# Mutating a minibinder against a halobacterial cupredoxin domain

The target was a cupredoxin domain-containing protein from Halobacteria.

Target sequence: MGDSDQEETLEELPESATVEVDDGAYSPLHSHIGTDGTVTWENTGDTSHRIDAFQFHAGSTGWTFSTELEPGESATHTFEAEGLYDFTDQAHGQFAMCGRIRVGHVEEGSSLPCE

Starting binder, 66 residues: RLHHAKYSPRYYRNFVNWSKKQIANGEAAVVREFLATQDARELRAQRDFAATRRGAEGVIALIDAQ

The predicted pose of the binder on its target:
Amino acid sequence: MGDSDQEETLEELPESATVEVDDGAYSPLHSHIGTDGTVTWENTGDTSHRIDAFQFHAGSTGWTFSTELEPGESATHTFEAEGLYDFTDQAHGQFAMCGRIRVGHVEEGSSLPCE
Amino acid sequence: RLHHAKYSPRYYRNFVNWSKKQIANGEAAVVREFLATQDARELRAQRDFAATRRGAEGVIALIDAQ
């Protein structure tokens, strides 16, 4: 059995991701980006939505972010540290509308309650 | 008057399932922190809480016993 001695394992994570916000849901629900990566949330629907930082699990990273998106609005955030960053729309309900950004080479955490 | 979509049957079901999972994993503190919020007080005040209230009350009682 031959193993290559050349290790070229560079898992390049995207430097950015877009999360659509519409009709009481984030799409995609999970995103995976590299450190110093930027996420853009875009409200493509007809009603107001929110992006509110939350923490569903002890293993998720605590963070602060809170904004409201009117139809057609966008917001961005750049994640400097590895981790699992949970978010919700607090007005639509944390347990009905939620998502997660996985930043860096960390294990996937427990599933979100809104899945 | 109906309450806004936030406190839907889906919301209650997911809250109960999530809470039980955190307690089973030894992470009841996360649930306790949520239960201390204004949202948890508003959740208990919902008129339609009766159908799922027993599940939610069971979770709260389990947390208090921790």

None of these binders was made or tested; all structures and binding effects are computed predictions.

## 1. Q22F + D39Y

In the starting binder, the first working design, Q22 of helix 1 hydrogen-bonded to target H57, and the loop residue D39 hydrogen-bonded to target Q94. The predicted effect of Q22F + D39Y on binding was strongly unfavorable.

The mutant could not be placed reliably on the target, so its contacts were unknown. Trading small polar groups for bulky rings may have disrupted the hydrogen bonds, but neither mutation could be blamed individually. Both were discarded.

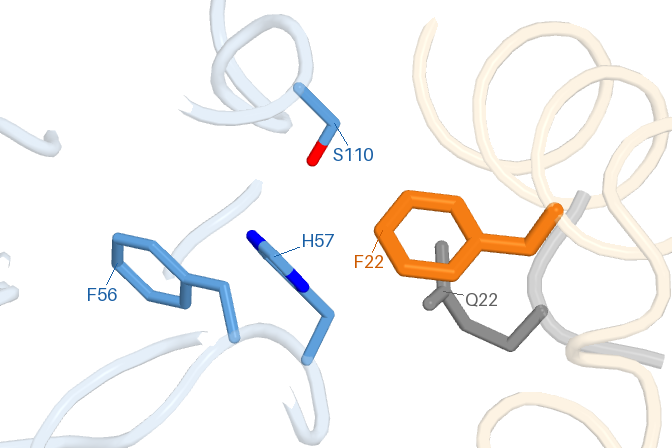
Q22F near target F56, H57 and S110, with the old side chain in gray, the new one in orange and target residues in blue. Dashes in these pictures mark polar contacts in a single prediction; a bond that most other predictions lack is treated as absent in the text.

## 2. Q22M

This mutant changed only binder Q22, the hydrogen-bonding partner of target H57. Scoring placed Q22M below the working design in predicted binding.

Methionine lay against H57 but made no hydrogen bond. It has roughly the reach of glutamine without the amide, which suggested that polar pairing mattered more here than filling space. Q22 stayed.

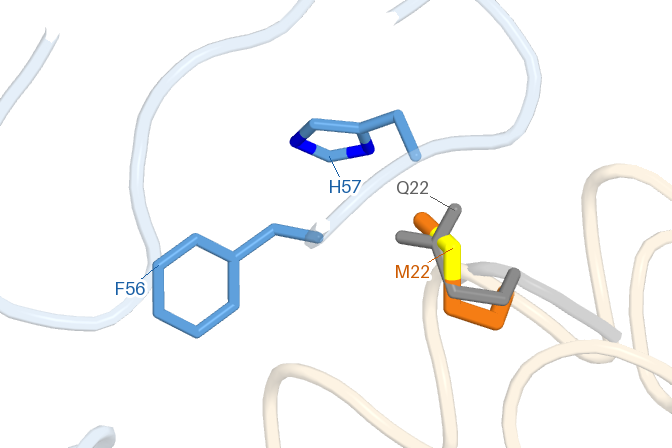
Q22M beside target F56 and H57.

## 3. Q22Y

Tyrosine next replaced the same glutamine opposite target H57. With Q22Y, affinity was expected to decrease.

The ring touched H57 without hydrogen-bonding to it, and the binder shifted. Binder Y11 and N14 gained contact with target A96 and C114, respectively, while binder K6 and R10 lost their hydrogen bonds to the backbone of target Q90 and A96. Tyrosine has a polar tip, but probably could not position it as glutamine did. The mutation was dropped.

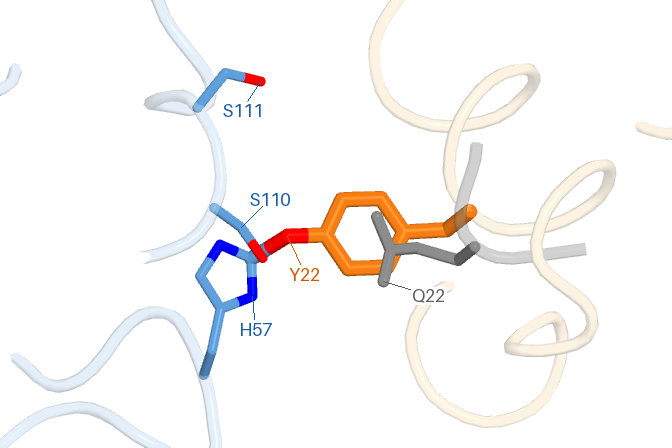
Q22Y with target H57, S110 and S111, the old binder superimposed on the new pose.

## 4. W18Y

Binder W18, in helix 1, rested against target F56, F95 and P113 and hydrogen-bonded to the F56 backbone. Relative to the working design, W18Y was predicted to bind far worse.

Tyrosine kept the hydrogen bond, still met F95 and P113, and reached target L112, but no longer packed against F56. The pose moved, and among other changes binder Y11 lost its hydrogen bond to target Q94. The broad indole probably fitted this hydrophobic patch better than a single ring could. W18 was retained.

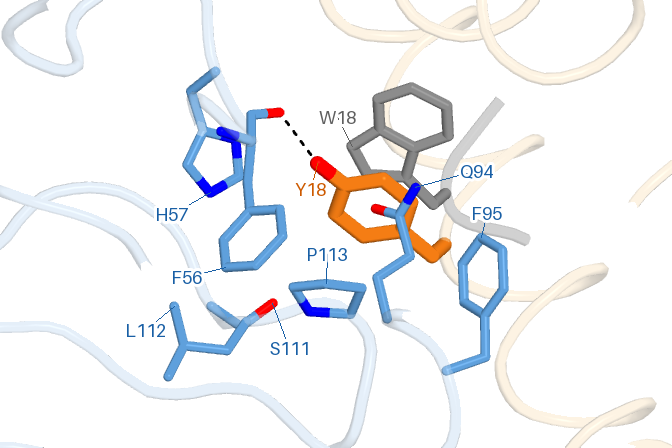
W18Y among target F56, H57, Q94, F95, S111, L112 and P113.

## 5. R41E + Q46L

Binder R41 and Q46 sat in helix 3, and neither had a persistent contact with the target. Predicted binding strength for R41E + Q46L was higher than for the working design.

The new side chains made no lasting contact either, but the pose changed. Binder Y7 met target H92 and binder Y11 gained target A96, while binder K6 let go of target Q90, H92 and G93. An indirect effect through the binder's fold was plausible, though the contacts did not establish it or separate the two mutations. This mutant became the working design.

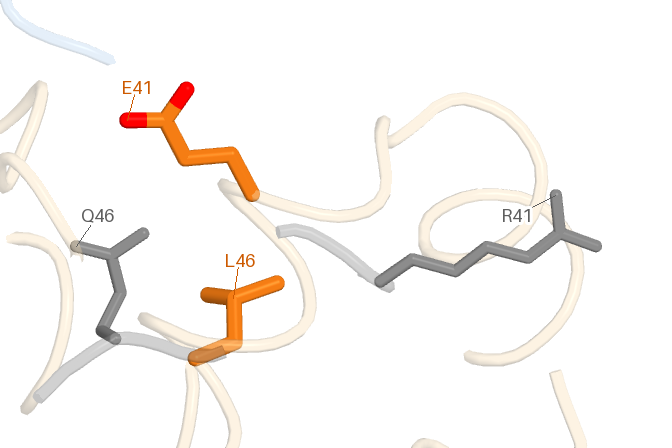
R41E + Q46L, with the old binder superimposed on the new pose and no target residue near enough to draw.

## 6. F34L

In the new working design, F34 of binder helix 2 lay against target Q94 and F95. F34L was computed to be highly unfavorable for binding.

Leucine touched target F54 and F56 instead, and binder N14 also stopped packing against F95. Although still hydrophobic, leucine is shorter and lacks a flat face, so it probably could not replace the fit of one aromatic ring against another. F34 was kept.

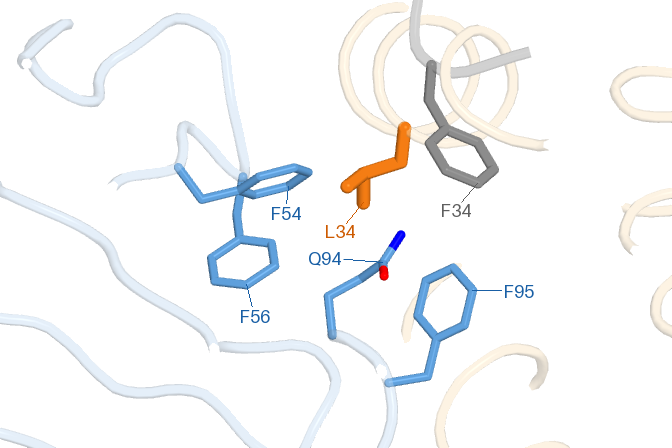
F34L with target F54, F56, Q94 and F95.

## 7. N25D

Binder N25, in helix 1, had no consistent partner on the target. N25D ranked above the working design in predicted binding.

Aspartate only grazed target S110. The mutation added a negative charge with almost no change in shape, and so faint a contact did not explain the gain. N25D was carried forward, joining R41E + Q46L in the working design.

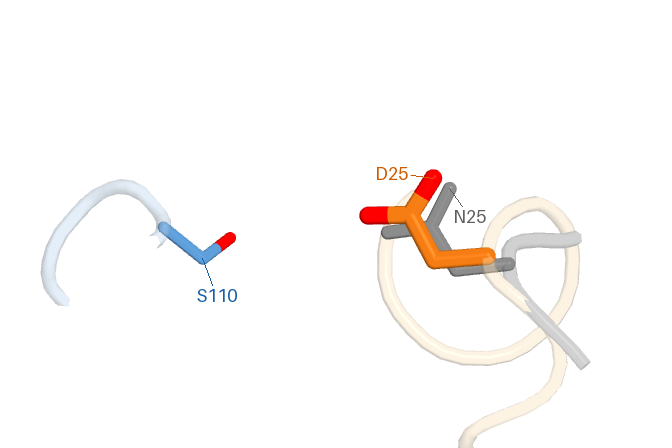
N25D near target S110.

## 8. F34M

Binder F34, which now contacted just F95 on the target, was changed to methionine. Affinity was predicted to fall sharply with F34M.

Methionine still reached F95, so simply touching that residue was evidently insufficient. Taken with F34L, this suggested a need for the shape and rigidity of the ring, either at the interface or in supporting the binder's own helices. The mutation was rejected.

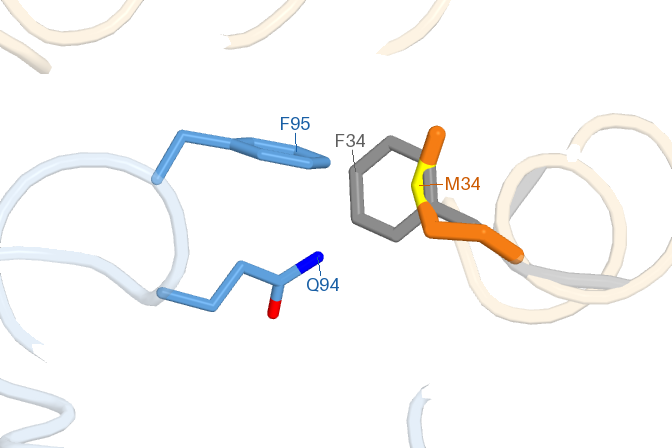
F34M with target Q94 and F95, the old binder superimposed on the new pose.

## 9. R10Y + Y11R

These mutations swapped neighbors in binder helix 1. R10 hydrogen-bonded to the backbone of target C114, and Y11 covered target G93, F95 and A96. Compared with the working design, R10Y + Y11R was expected to bind much more weakly.

Y10 merely brushed F95 and made no bond to C114, while R11 kept only the F95 contact. The composition was unchanged, but each side chain apparently no longer faced a surface suited to it. Their separate shares of the loss were unknown, and neither was kept.

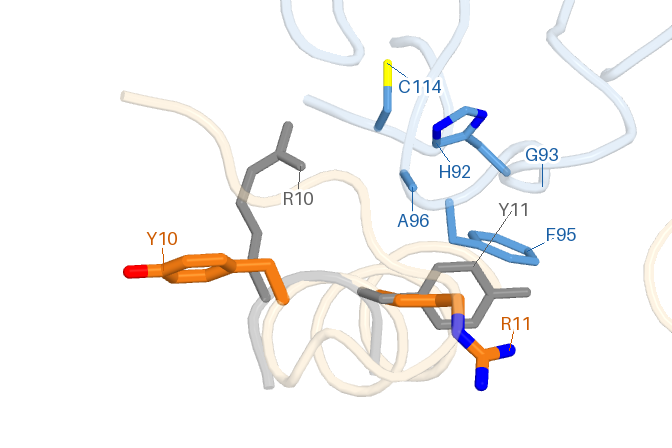
R10Y + Y11R with target H92, G93, F95, A96 and C114.

## 10. Y11L

Here binder Y11, spanning target G93, F95 and A96, was mutated alone. Modelled binding strength for Y11L was far lower than for the working design.

Leucine reached only A96, and binder R10 lost its hydrogen bond to target C114. Glycine and alanine leave the backbone exposed, making a surface that a flat ring can cover well. Neither leucine nor the earlier arginine reproduced that coverage, which pointed to a need for the ring. Y11 stayed.

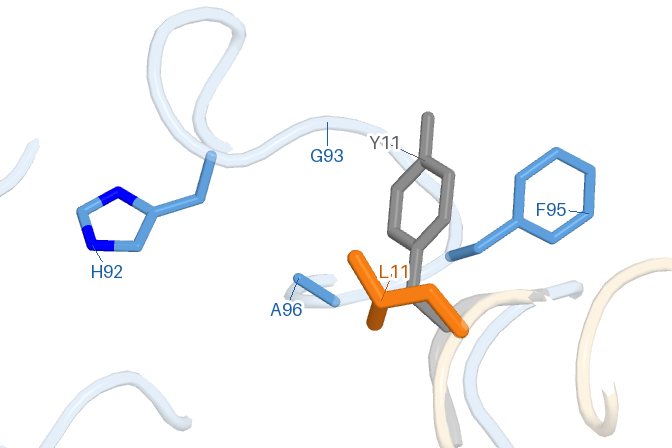
Y11L with target H92, G93, F95 and A96.

## 11. E27W

Binder E27, in the loop between helices 1 and 2, made only glancing contact with target A58. The predicted effect of E27W on binding was very unfavorable.

Tryptophan settled against target S110, and the hydrogen bond between binder Q22 and target H57 disappeared. A large ring gains little from a small polar serine, and accommodating it may have disturbed the more useful interaction nearby. E27W was discarded.

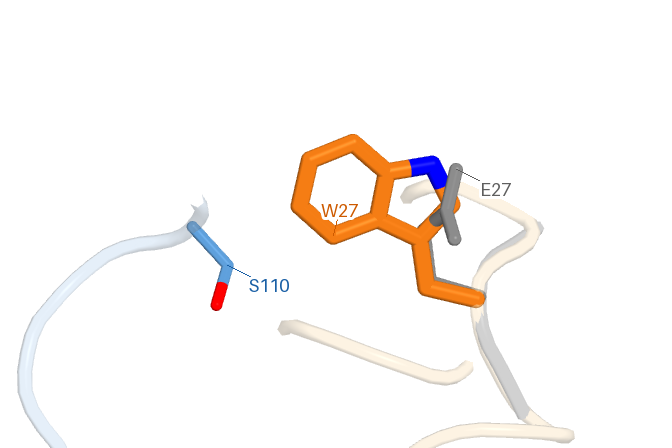
E27W beside target S110, the old binder superimposed on the new pose.

## 12. V30E

Binder V30, in helix 2, sat against target H57. V30E was ranked below the working design for predicted binding.

Glutamate formed a hydrogen bond to H57, but binder Q22 lost its own. The two side chains may have competed for the histidine, so that one bond merely replaced another while valine's nonpolar contact was given up. V30 was retained.

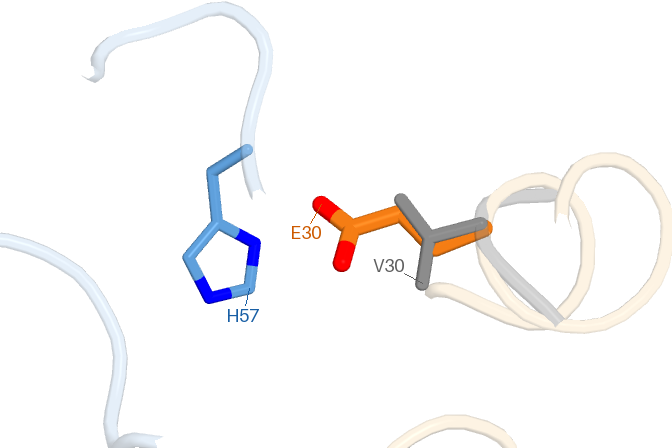
V30E beside target H57, the old binder superimposed on the new pose.

## 13. N14M + V30M

Binder N14, in helix 1, nestled against target F95 and C114 and hydrogen-bonded to the backbone of both, while binder V30 touched target H57. With N14M + V30M, a large drop in affinity was expected.

M30 spread across target Q55, F56, H57 and A58, whereas M14 kept only a nonpolar contact with F95. The wider contact at position 30 may have failed to offset the lost backbone bonds, although the pair could not show what V30M did alone. Both mutations were dropped.

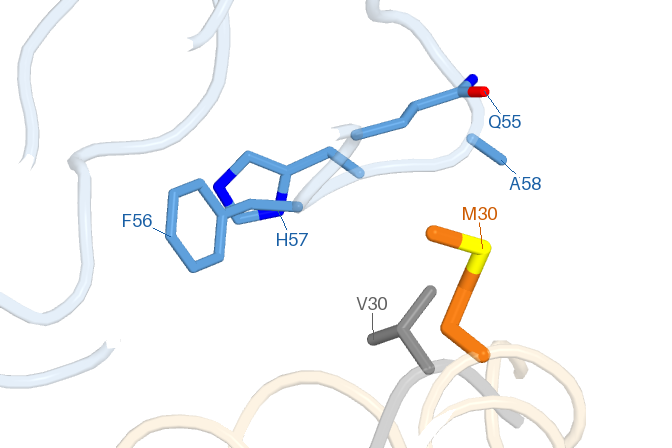
V30M with target Q55, F56, H57 and A58.

## 14. Y7L

Binder Y7, in the loop before helix 1, was only lightly in touch with target H92. Relative to the working design, Y7L was predicted to bind far worse.

Leucine made a similarly faint contact with H92, so the contacts did not account for the loss. A residue that looked marginal at the interface could still matter to the prediction. Y7 stayed.

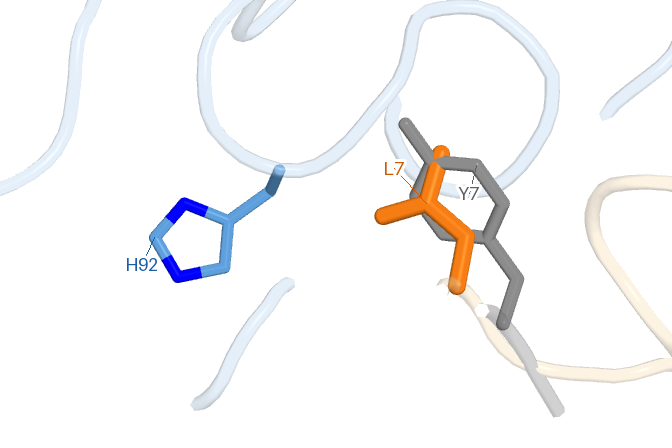
Y7L near target H92.

## 15. F15E

Binder F15, in helix 1, leaned against target F95. Computed binding strength for F15E was much lower than for the working design.

Glutamate remained in contact with F95, but put a charge beside a nonpolar ring. Shielding a carboxylate from water without a polar partner is costly, and this, with the loss of aromatic packing, probably explained the result. F15 was kept.

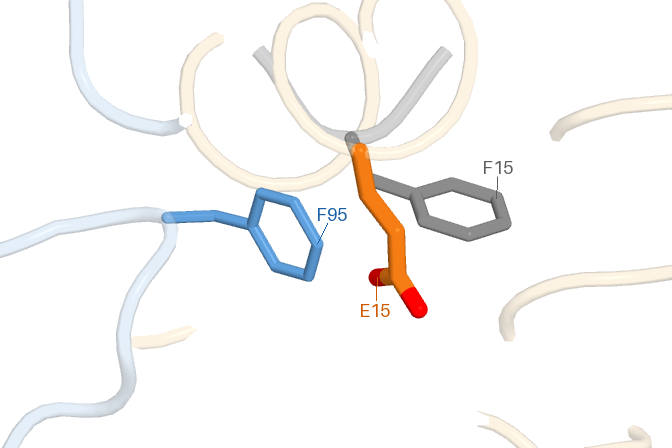
F15E against target F95.

## 16. N14F

This mutant changed only binder N14, which hydrogen-bonded to the backbone of target F95 and C114. N14F was predicted to be strongly unfavorable for binding.

No dependable pose emerged, so new contacts could not be read. Phenylalanine, like methionine, is larger than asparagine and lacks its amide. Both results were consistent with a snug site needing a small side chain that bonds to the target backbone. The mutation was rejected.

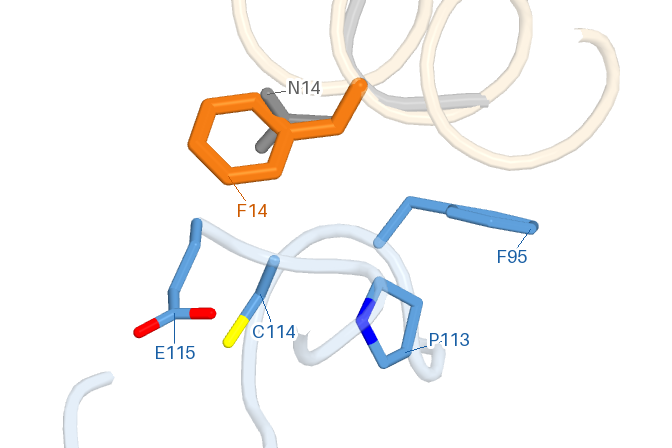
N14F with target F95, P113, C114 and E115, the mutant superimposed on the earlier design's pose.

## The final design and what the target favors

The best design overall was mutant 7, carrying N25D + R41E + Q46L. Its interface was modelled with confidence, and it was predicted to bind far better than the starting binder.

Final sequence: RLHHAKYSPRYYRNFVNWSKKQIADGEAAVVREFLATQDAEELRALRDFAATRRGAEGVIALIDAQ

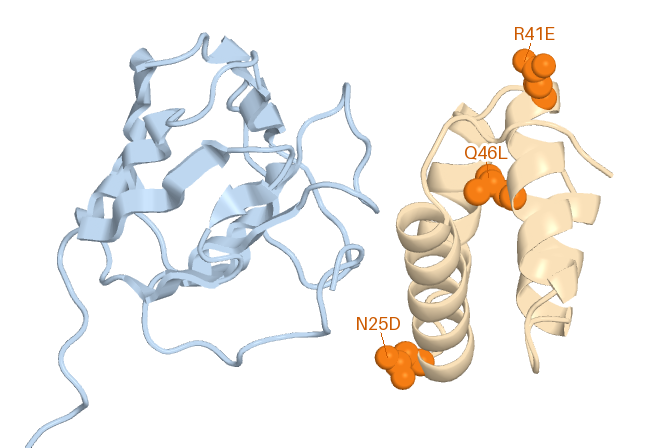
The whole final complex, with the target in pale blue, the binder in pale orange and the side chains that differ from the start as orange spheres.

The binding site lay in target loops and centered on F95. The predictions favored surrounding it with aromatic binder residues: Y11, which also covered target G93 and A96; W18, which also met target P113; and F15 and F34. Every replacement tried at these positions brought a large predicted loss, even when it was hydrophobic or a smaller ring.

Around this cluster, the predictions favored well-placed polar groups. Binder N14 offered a compact amide to the backbone of target F95 and C114, and binder Q22 offered a longer one to target H57, with the small, nonpolar binder V30 alongside. Binder R10 also bonded to the C114 backbone, although it was never mutated alone.

The predicted gains came from binder positions 25, 41 and 46, at or beyond the edge of the interface, for reasons the contacts left unclear. The predictions favored keeping those changes and binder Y7, while avoiding a carboxylate against target F95, bulky or nonpolar replacements for the binder's two interface amides, and neighboring mutations that displaced the bond from binder Q22 to target H57.